The target is a cupin type-2 domain-containing protein from a Thermoproteota archaeon, possibly a single domain of it: MSDTFLFYPANCTVEPVVGRIEDVEEEVVSNAVKVYRRWLISRVHGSENFAIRLFRIEKGGMSPPDSHKWEHGVVILSGSGVVTLNGREYEVKPGTFLFIPPGTEHSFRQTGEDDLVFICIIPGYAVPPGK

The starting nanobody, numbered sequentially along its chain: QVQLVESGGGLVRPGGSLRLSCAASGSSISDYGLGWYRQAPGKQRELVARITIRGTTWYADSVKGRFTISRDNAKNAVYLQMNSLKPEDTAVYYCNAKDYNDDDLTYWGQGTQVTVSS

Here is the predicted structure of the unmutated complex.
């Protein structure tokens, strides 16, 4: 038998990750206004079932209305804003959490003096190649 | 795999109107959020207008009331009607499509020049 195929336990090729947000490269979200994103945990870390992203929206910035076939879990870490979900507006502040179901039109707008910063969690299958 | 081709740009006097068109091929645009962006010389590309797959529109403050984005899924096209044009609207205008199924999968056209000048 010429095959040398080996089965590995799910965690044997994946190492734990502990990091700091400030050490993760920030990228521009080009289809939005003054929005930046960091990929904290994703496929490149070996996470198959979810990814964790951090978004920062500068003063006067916003992510325009969009929808996806996947859900988002969101936790607001700092700043303030307005989140619109299927046309309904919700003021958000640190500690606010949201569940955005698949297909829900959503947008985020920064308000107040501080950047709006939030964690956004998406399913693993929604992660693009290379992330 | 959608390909986008813009048209309808040109030279126009202040106060005039232009209609930009963006023809899509390769895939139906029904699965894409669509938008128009512009870039003036020496400036960053900026979002002008977007329209979702359900038809919800958004406009930058600088163009509200003057520009209208629309989509025609049957013709596989997106449009930007630009009225009351100002010299500051001078830019290359780009059509953009964002895949409903993949947050980072976006497509851009090659752009069409709009020049507003006396």
């Amino acid at each position: 038998m010429s095959d040398t195929f080996l089965f590995y336990p799910a965690n044997c090729t994946v190492e734990p990750v502990v990091g700091r947000i400030e050490d993760v490269e920030e990228e521009v979200v080009s289809n939005a206004v003054k929005v930046y994103r960091r990929w904290l945990i994703s496929r490149v870390h070996g996470s198959e079932n979810f990814a964790i992203r951090l978004f920062r929206i500068e003063k006067g910035g916003m992510s325009p209305p969009d929808s996806h076939k996947w859900e988002h879990g969101v936790v607001i870490l700092s700043g303030s804003g307005v989140v619109t979900l299927n046309g309904r507006e919700y003021e958000v502040k640190p500690g606010t959490f949201l569940f955005i179901p698949p297909g829900t039109e959503h947008s985020f707008r920064q308000t107040g003096e501080d950047d709006l910063v939030f964690i956004c969690i998406i399913p693993g299958y929604a992660v693009p190649p290379g992330k | 795999q959608v390909q986008l081709v813009e048209s309808g740009g040109g030279l126009v006097r202040p106060g005039g109107s232009l209609r930009l068109s963006c023809a899509a091929s390769g895939s139906s645009i029904s699965d894409y959020g669509l938008g128009w962006y512009r870039q003036a010389p020496g400036k960053q590309r900026e979002l002008v207008a977007r329209i979702t797959i359900r038809g919800t529109t958004w406009y930058a403050d600088s163009v509200k009331g003057r520009f209208t984005i629309s989509r025609d899924n049957a013709k596989n096209a997106v449009y930007l009607q630009m009225n009351s044009l100002k010299p500051e609207d001078t830019a290359v205008y780009y059509c953009n499509a964002k895949d409903y199924n993949d947050d980072d999968l976006t497509y851009w056209g090659q752009g069409t020049q709009v020049t507003v000048s006396s």

All structures and effects described here are computational predictions, and none has been checked by experiment.

What happens when the binder takes Arg54→Lys in CDR2 and Asn101→Tyr in CDR3? Predicted binding stays about the same. Lys54 keeps arginine's hydrogen bond to the backbone of the target's Gly103 and its packing on Glu105, but loses the hydrogen bond to Asn86. Tyr101 rests on the target's Lys69, as asparagine did. The new residues largely repeat the old contacts, and the starting design remains the parent sequence.

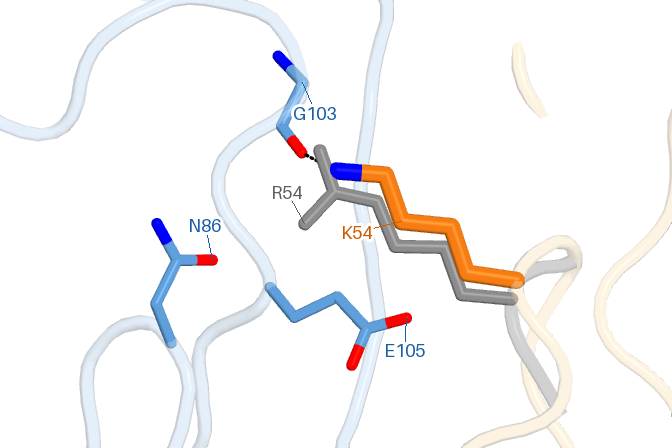
Arg54→Lys near the target's Asn86, Gly103 and Glu105, with the old side chain gray, the new one orange and target residues blue. Throughout, dashed lines are the polar contacts of just the one model drawn; a bond that most other predictions lack is treated as absent in the text.

How does CDR3 respond to Tyr100→Trp, Asp102→Ile and Thr106→Glu? Computed binding goes up. Trp100 covers the target's Ser67, His68 and Lys69 as tyrosine did, and a backbone-to-backbone hydrogen bond with Lys69 replaces the bond to the His68 backbone. Asp102 only grazed the target, whereas Ile102 packs against Ala126 and Pro128, a nonpolar surface that suits it. Glu106 makes a new hydrogen bond to the target's Asn31, and the binder's Asp103 gains a backbone bond with Ala126. The credit cannot be divided among the three swaps, and all are carried into the new parent sequence.

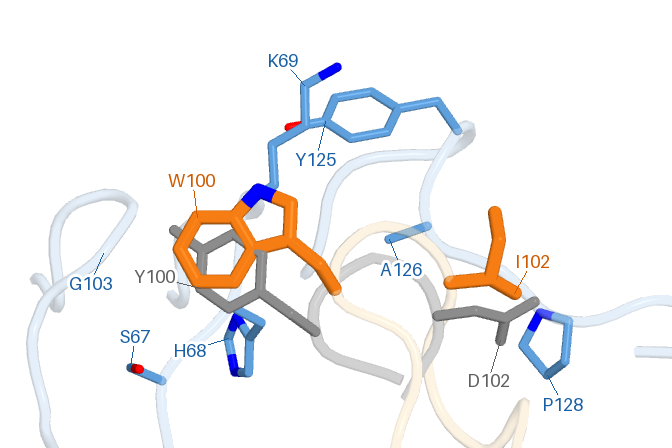
Tyr100→Trp and Asp102→Ile with the target's Ser67, His68, Lys69, Ala126 and Pro128.

What of two hydrophobic replacements, Arg54→Leu in CDR2 and Asp99→Val in CDR3? Predicted binding is much weaker, and the variant finds no reliable placement on the target. Arg54 had hydrogen-bonded to the target's Asn86 and lain against Glu105, polar surroundings that leucine probably suits poorly. Asp99 only brushed the target's Trp70, but its swap could still disturb the loop.

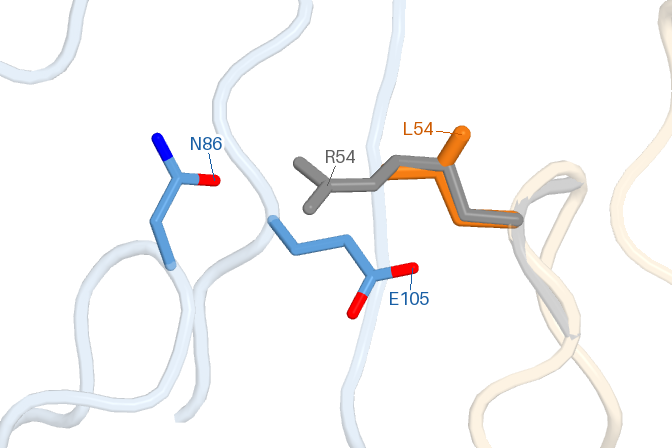
Arg54→Leu by the target's Asn86 and Glu105, with the variant overlaid on the parent's pose.

Suppose CDR3 takes Trp100→Arg and Asp103→Leu: what follows? The modelled interaction gets much weaker. Asp103 formed salt bridges with the target's Arg37 and Arg53. Leu103 packs on Trp39, Trp70 and Pro128 but offers those arginines no partner. Arg100 keeps the backbone bond with the target's Lys69 while bringing a second positive charge close to it. Lost attraction and added repulsion may both contribute.

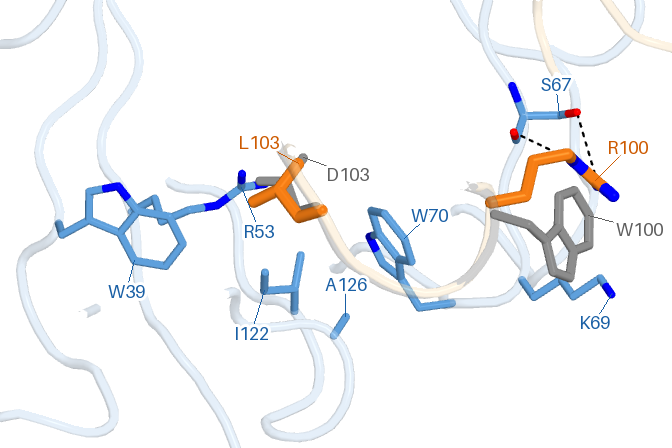
Asp103→Leu and Trp100→Arg among the target's Trp39, Arg53, Lys69 and Trp70.

Where do Arg54→Lys and Asp103→Ser leave the binder? Computed binding hardly moves, so the parent sequence stands. Ser103 gives up both salt bridges, yet it hydrogen-bonds to the target's Arg53 and retains the Trp70 packing and the Ala126 backbone bond. Lys54 makes only glancing contact with the target's Asn86, Gly103 and Glu105. Position 103 apparently can do without a charge when a small polar group still engages Arg53.

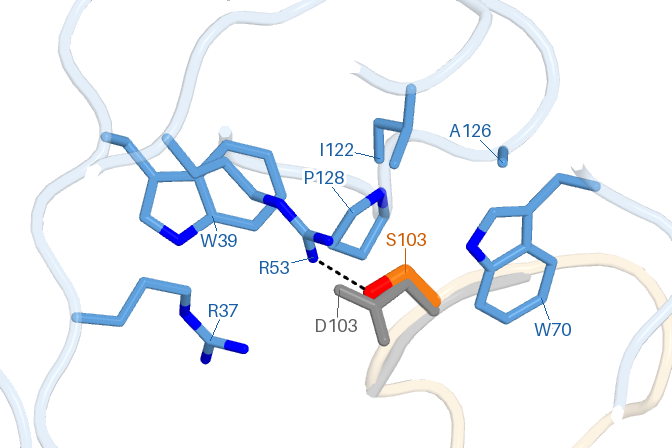
Asp103→Ser with the target's Arg37, Arg53, Trp70 and Ala126.

What comes of Thr52→Asp, Thr56→Val and Trp58→Arg, all in CDR2? Predicted binding falls sharply, with no trustworthy pose. Both threonines had packed on the target's Pro65 and hydrogen-bonded to Glu105, while Trp58 lay across Val33, Met62, Pro64 and Pro65. Aspartate would face an acid, valine has no hydroxyl, and arginine would put a charge on a nonpolar patch. Any of these could be responsible.

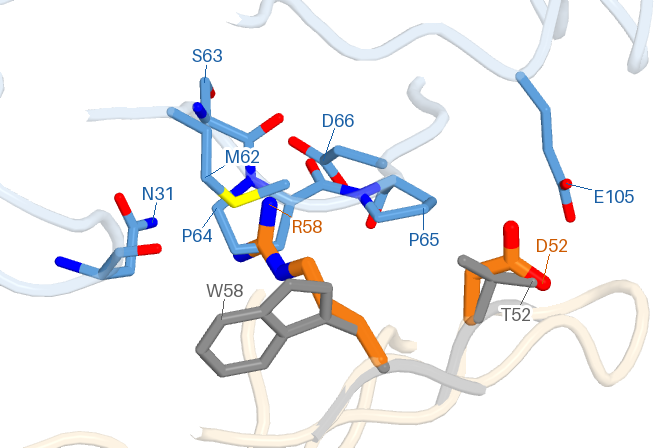
Trp58→Arg and Thr52→Asp near the target's Met62, Pro64, Pro65 and Glu105, with the variant superposed on the parent's pose.

Do Trp100→Tyr, Asn101→Asp and Glu106→Asp in CDR3 make a difference? The modelled interaction is essentially unchanged, and the swaps are not kept. Tyr100 reproduces tryptophan's contacts with the target's Ser67, His68 and Lys69, and Asp101 settles against Lys69, which asparagine barely reached. The shorter Asp106 loses the hydrogen bond to the target's Asn31. Either aromatic ring seems to serve at position 100.

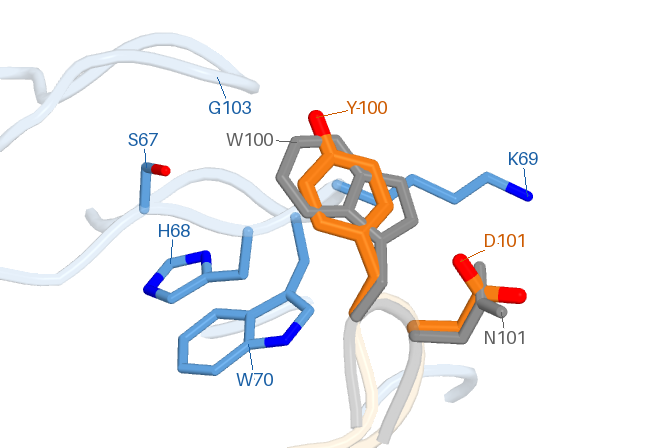
Trp100→Tyr and Asn101→Asp beside the target's Ser67, His68 and Lys69.

How does the binder fare with Thr52→Val in CDR2 and Asn101→Val in CDR3? Computed binding goes down. Val52 is shaped like threonine and still packs on the target's Pro65 and Glu105, but it cannot hydrogen-bond to the glutamate. Val101 adds contacts with the target's Lys69, Tyr125 and Trp70, while Ile102 slips off Ala126. The missing hydroxyl is a plausible cause, although this pair does not isolate it.

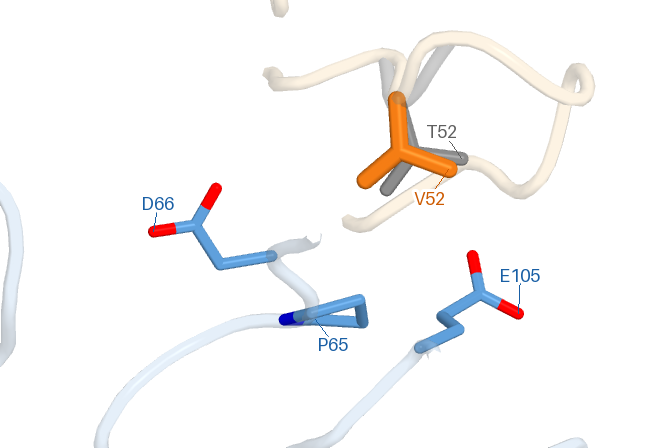
Thr52→Val next to the target's Pro65, Asp66 and Glu105.

What if three CDR3 aspartates change, as Asp99→Glu, Asp103→Ala and Asp104→Arg? Predicted binding is far weaker, and no dependable pose emerges. Asp103 had paired with the target's Arg37 and Arg53, and Asp104 with Arg37. Alanine cannot take over those bonds, and Arg104 would face a like charge, so the loop probably loses its match to this basic patch. Asp99 had little contact to lose.

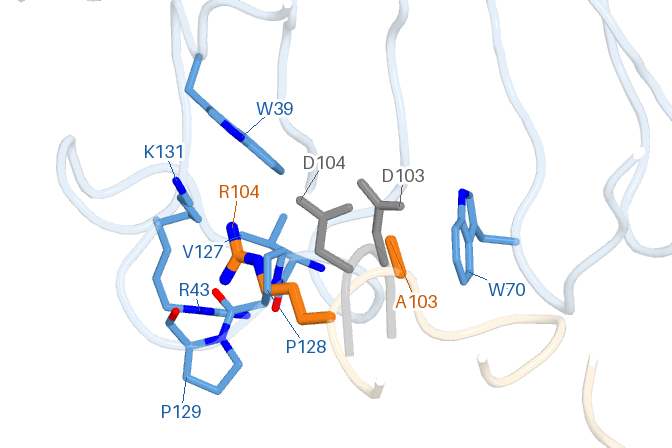
Asp103→Ala and Asp104→Arg near the target's Trp39, Trp70, Pro128 and Lys131, with the variant laid over the parent's pose.

What is the effect of Ile53→Pro in CDR2 with Asp104→Gln in CDR3? Computed binding holds roughly level, and the parent sequence stays. Position 53 merely skims the target's Ser67 with either residue. Gln104 trades the Arg37 salt bridge for hydrogen bonds to the target's Arg37 and Trp39, packs on Pro128, and removes a negative charge from beside Glu27. These gains may offset the losses, which include Asp103's own bridge to Arg37.

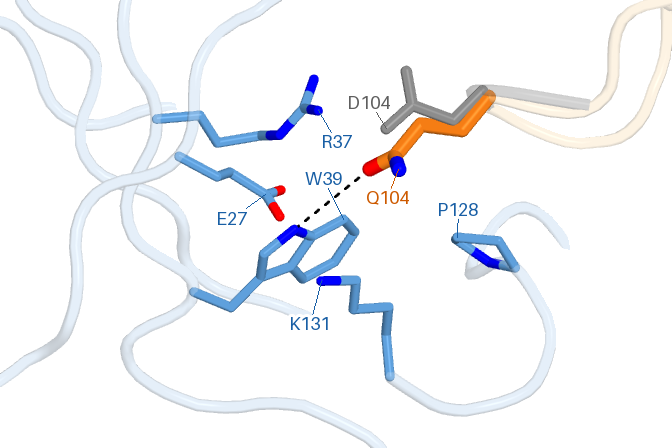
Asp104→Gln among the target's Glu27, Arg37, Trp39 and Pro128.

And what do Trp100→Ile, Asn101→Asp and Glu106→Leu do in CDR3? Predicted binding is about equal to that of the parent sequence, which is retained. Ile100 lets go of the target's Ser67 but keeps the packing on His68 and Lys69 and the backbone bond. Asp101 forms a salt bridge with Lys69, while Leu106 loses the hydrogen bond to the target's Asn31. In this company, position 100 does not need a ring.

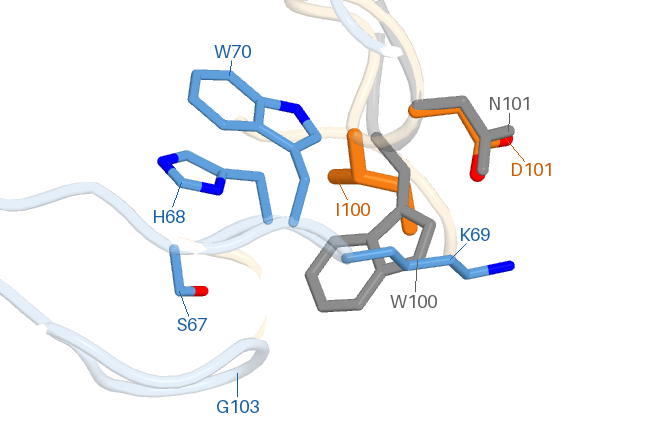
Trp100→Ile and Asn101→Asp with the target's Ser67, His68, Lys69 and Trp70.

How do Thr52→Gly and Thr56→Ile play out in CDR2? The modelled interaction weakens greatly, leaving no credible bound arrangement. Each threonine had touched the target's Pro65 and hydrogen-bonded to Glu105. Glycine has no side chain and isoleucine no polar group, so both bonds are forfeited. This supports the inference that the threonine pair anchors CDR2.

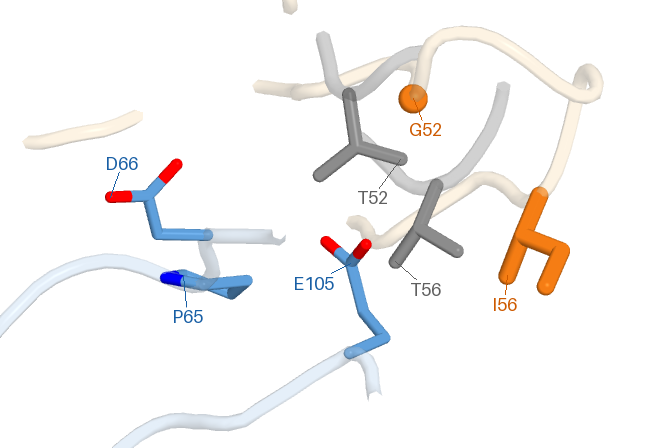
Thr52→Gly and Thr56→Ile by the target's Pro65, Asp66 and Glu105.

What happens with Asp99→Pro and Asn101→Tyr in CDR3? Predicted binding is stronger. Pro99 has no lasting contact with the target, where aspartate had almost none, and Tyr101 packs on the target's Lys69, which asparagine only grazed. Elsewhere, the binder's framework Tyr37 hydrogen-bonds to the backbone of the target's Ser30, and its Arg50 and Lys98 meet Asn31. Some contacts go, including Lys98's salt bridge with the target's Asp66. Proline may stiffen the loop in a useful shape, but the contacts do not settle the cause. Both swaps enter the new parent sequence.

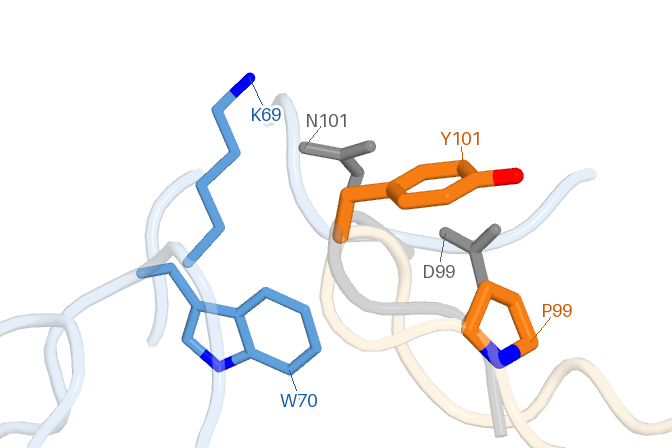
Asn101→Tyr and Asp99→Pro near the target's Lys69 and Trp70.

From this parent, what do Trp100→Tyr, Tyr101→Asp and Ile102→Asp bring to CDR3? Computed binding drops steeply. Tyr100 and Asp101 still meet the target's Lys69, but Asp102 abandons isoleucine's packing on Val127 and Pro128. The backbone bonds from position 100 to Lys69 and from Asp103 to the target's Ala126 also disappear. Tyr100 and Asp101 were tolerated together earlier, so suspicion falls on placing a charge at 102, beside a nonpolar surface.

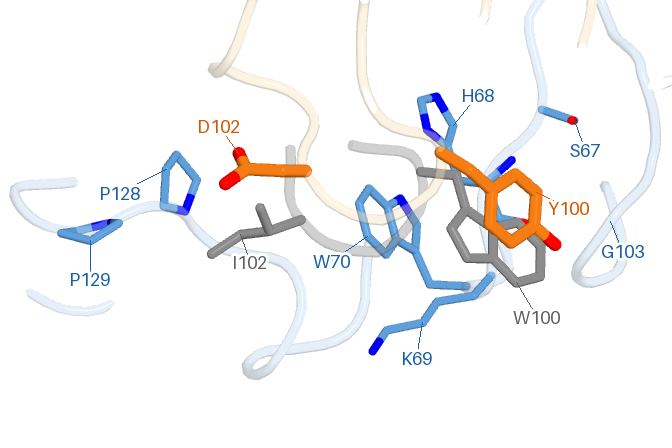
Trp100→Tyr and Ile102→Asp with the target's His68, Lys69, Trp70 and Pro128.

What results from Thr52→Leu in CDR2 with Ile102→Leu and Asp104→Asn in CDR3? The modelled interaction becomes much weaker. Leu52 packs on the target's Pro65, Asp66 and Glu105 without threonine's hydrogen bond. Leu102 shifts from the target's Val127 and Pro128 to Ala126, and Asn104 holds Arg37 by a hydrogen bond in place of a salt bridge. The binder's Arg50 and Lys98 gain salt bridges to the target's Asp66, evidently too little compensation, and no one swap can be blamed.

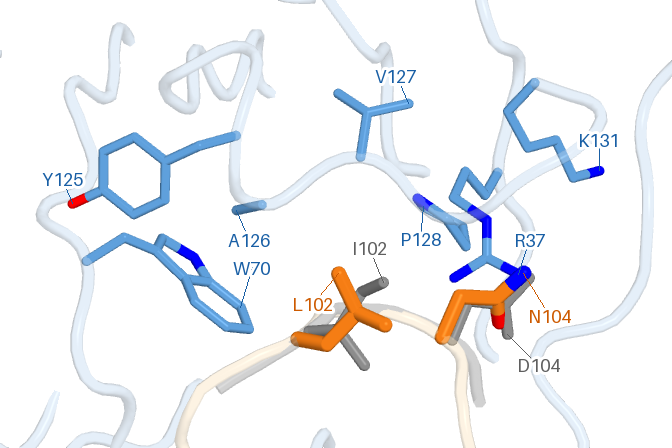
Ile102→Leu and Asp104→Asn near the target's Arg37, Ala126, Val127 and Pro128.

How about Arg50→Pro and Arg54→Leu in CDR2, with Asp104→Gln in CDR3? Predicted binding is greatly reduced, and the variant cannot be placed with confidence. The old residues touched the target's Asn31, Glu105 and Arg37, respectively. Gln104 was tolerated before, which points toward the CDR2 swaps. Proline may distort the strand at position 50, and leucine again removes a positive charge from beside Glu105.

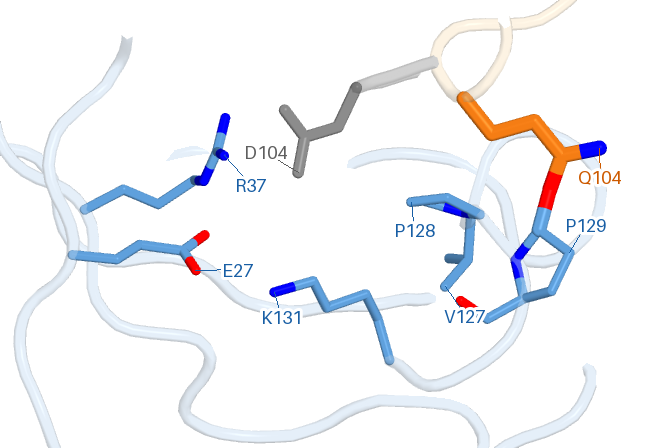
Asp104→Gln with the target's Glu27, Arg37 and Pro128.

What do two polar swaps do, Thr56→Asn in CDR2 and Tyr101→Ser in CDR3? Computed binding goes down a long way, with no convincing pose. Thr56 had packed on the target's Pro65 and hydrogen-bonded to Glu105, and asparagine may lack the shape to do both. Serine offers the target's Lys69 much less surface than tyrosine. Since position 101 has accepted several residues, the threonine swap is the likelier cause.

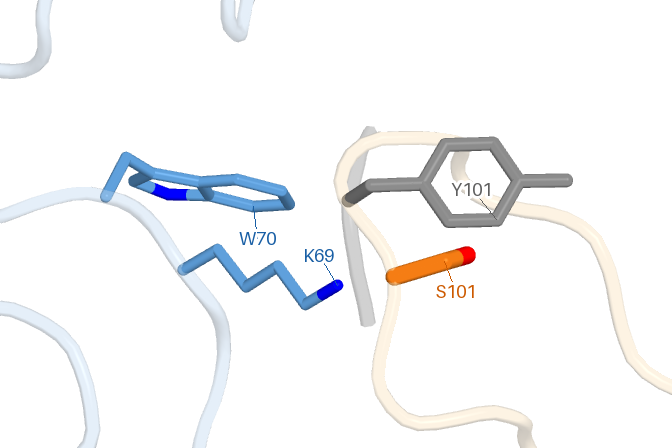
Tyr101→Ser beside the target's Lys69 and Trp70.

What is the outcome of Thr52→Tyr and Arg54→Gln in CDR2, with Glu106→Gln in CDR3? Predicted binding is far weaker. Tyr52 still hydrogen-bonds to the target's Glu105, but it lies on Asp66 and Ser67 instead of Pro65. Gln54 loses arginine's contact with Glu105, while Gln106 keeps the hydrogen bond to the target's Ser30. The binder's Tyr37, Arg50 and Thr56 lose contacts with Ser30, Asn31 and Pro65, respectively. A hydroxyl on so large a side chain may not substitute for threonine's, though the lost charge at 54 could also matter.

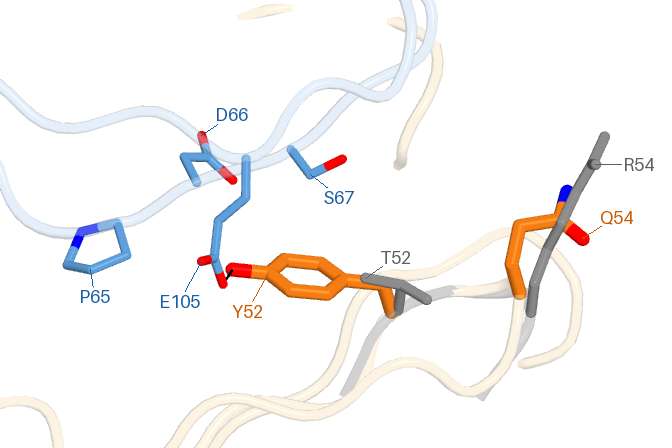
Thr52→Tyr and Arg54→Gln near the target's Pro65, Asp66, Ser67 and Glu105, with the old binder laid onto the new pose.

The best design overall carries Asp99→Pro, Tyr100→Trp, Asn101→Tyr, Asp102→Ile and Thr106→Glu, all in CDR3. Its interface is modelled with confidence, and its predicted binding is far stronger than that of the starting nanobody.

Its sequence is: QVQLVESGGGLVRPGGSLRLSCAASGSSISDYGLGWYRQAPGKQRELVARITIRGTTWYADSVKGRFTISRDNAKNAVYLQMNSLKPEDTAVYYCNAKPWYIDDLEYWGQGTQVTVSS

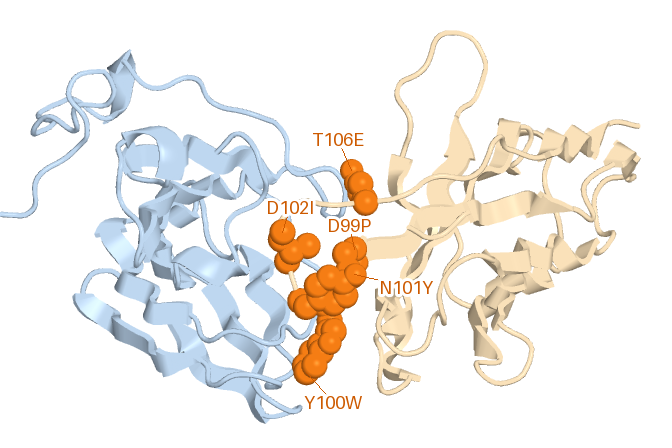
The whole final complex, with the target pale blue, the binder pale orange and side chains that differ from the start as orange spheres.

So what does this target want? In CDR2, the predictions favor threonines at 52 and 56, small enough to fit against the target's Pro65 while hydrogen-bonding to Glu105. They also favor arginine or lysine at 54 beside that glutamate, and Trp58 over the target's Val33, Met62, Pro64 and Pro65. Every variant that replaced either threonine had weaker computed binding, though each carried other swaps too.

In CDR3, the predictions favor a bulky, uncharged residue at 100 against the target's His68 and Lys69, and isoleucine at 102 on Val127 and Pro128. Positions 103 and 104 suit aspartates facing the target's Arg53 and Arg37, with serine at 103 or glutamine at 104 tolerated. Pro99 and Tyr101 are favored as a pair, while 106 is more forgiving. The changes to avoid, on these predictions, are nonpolar residues at 54 or 103, a charge at 102, and positive charges facing the target's Lys69 or Arg37.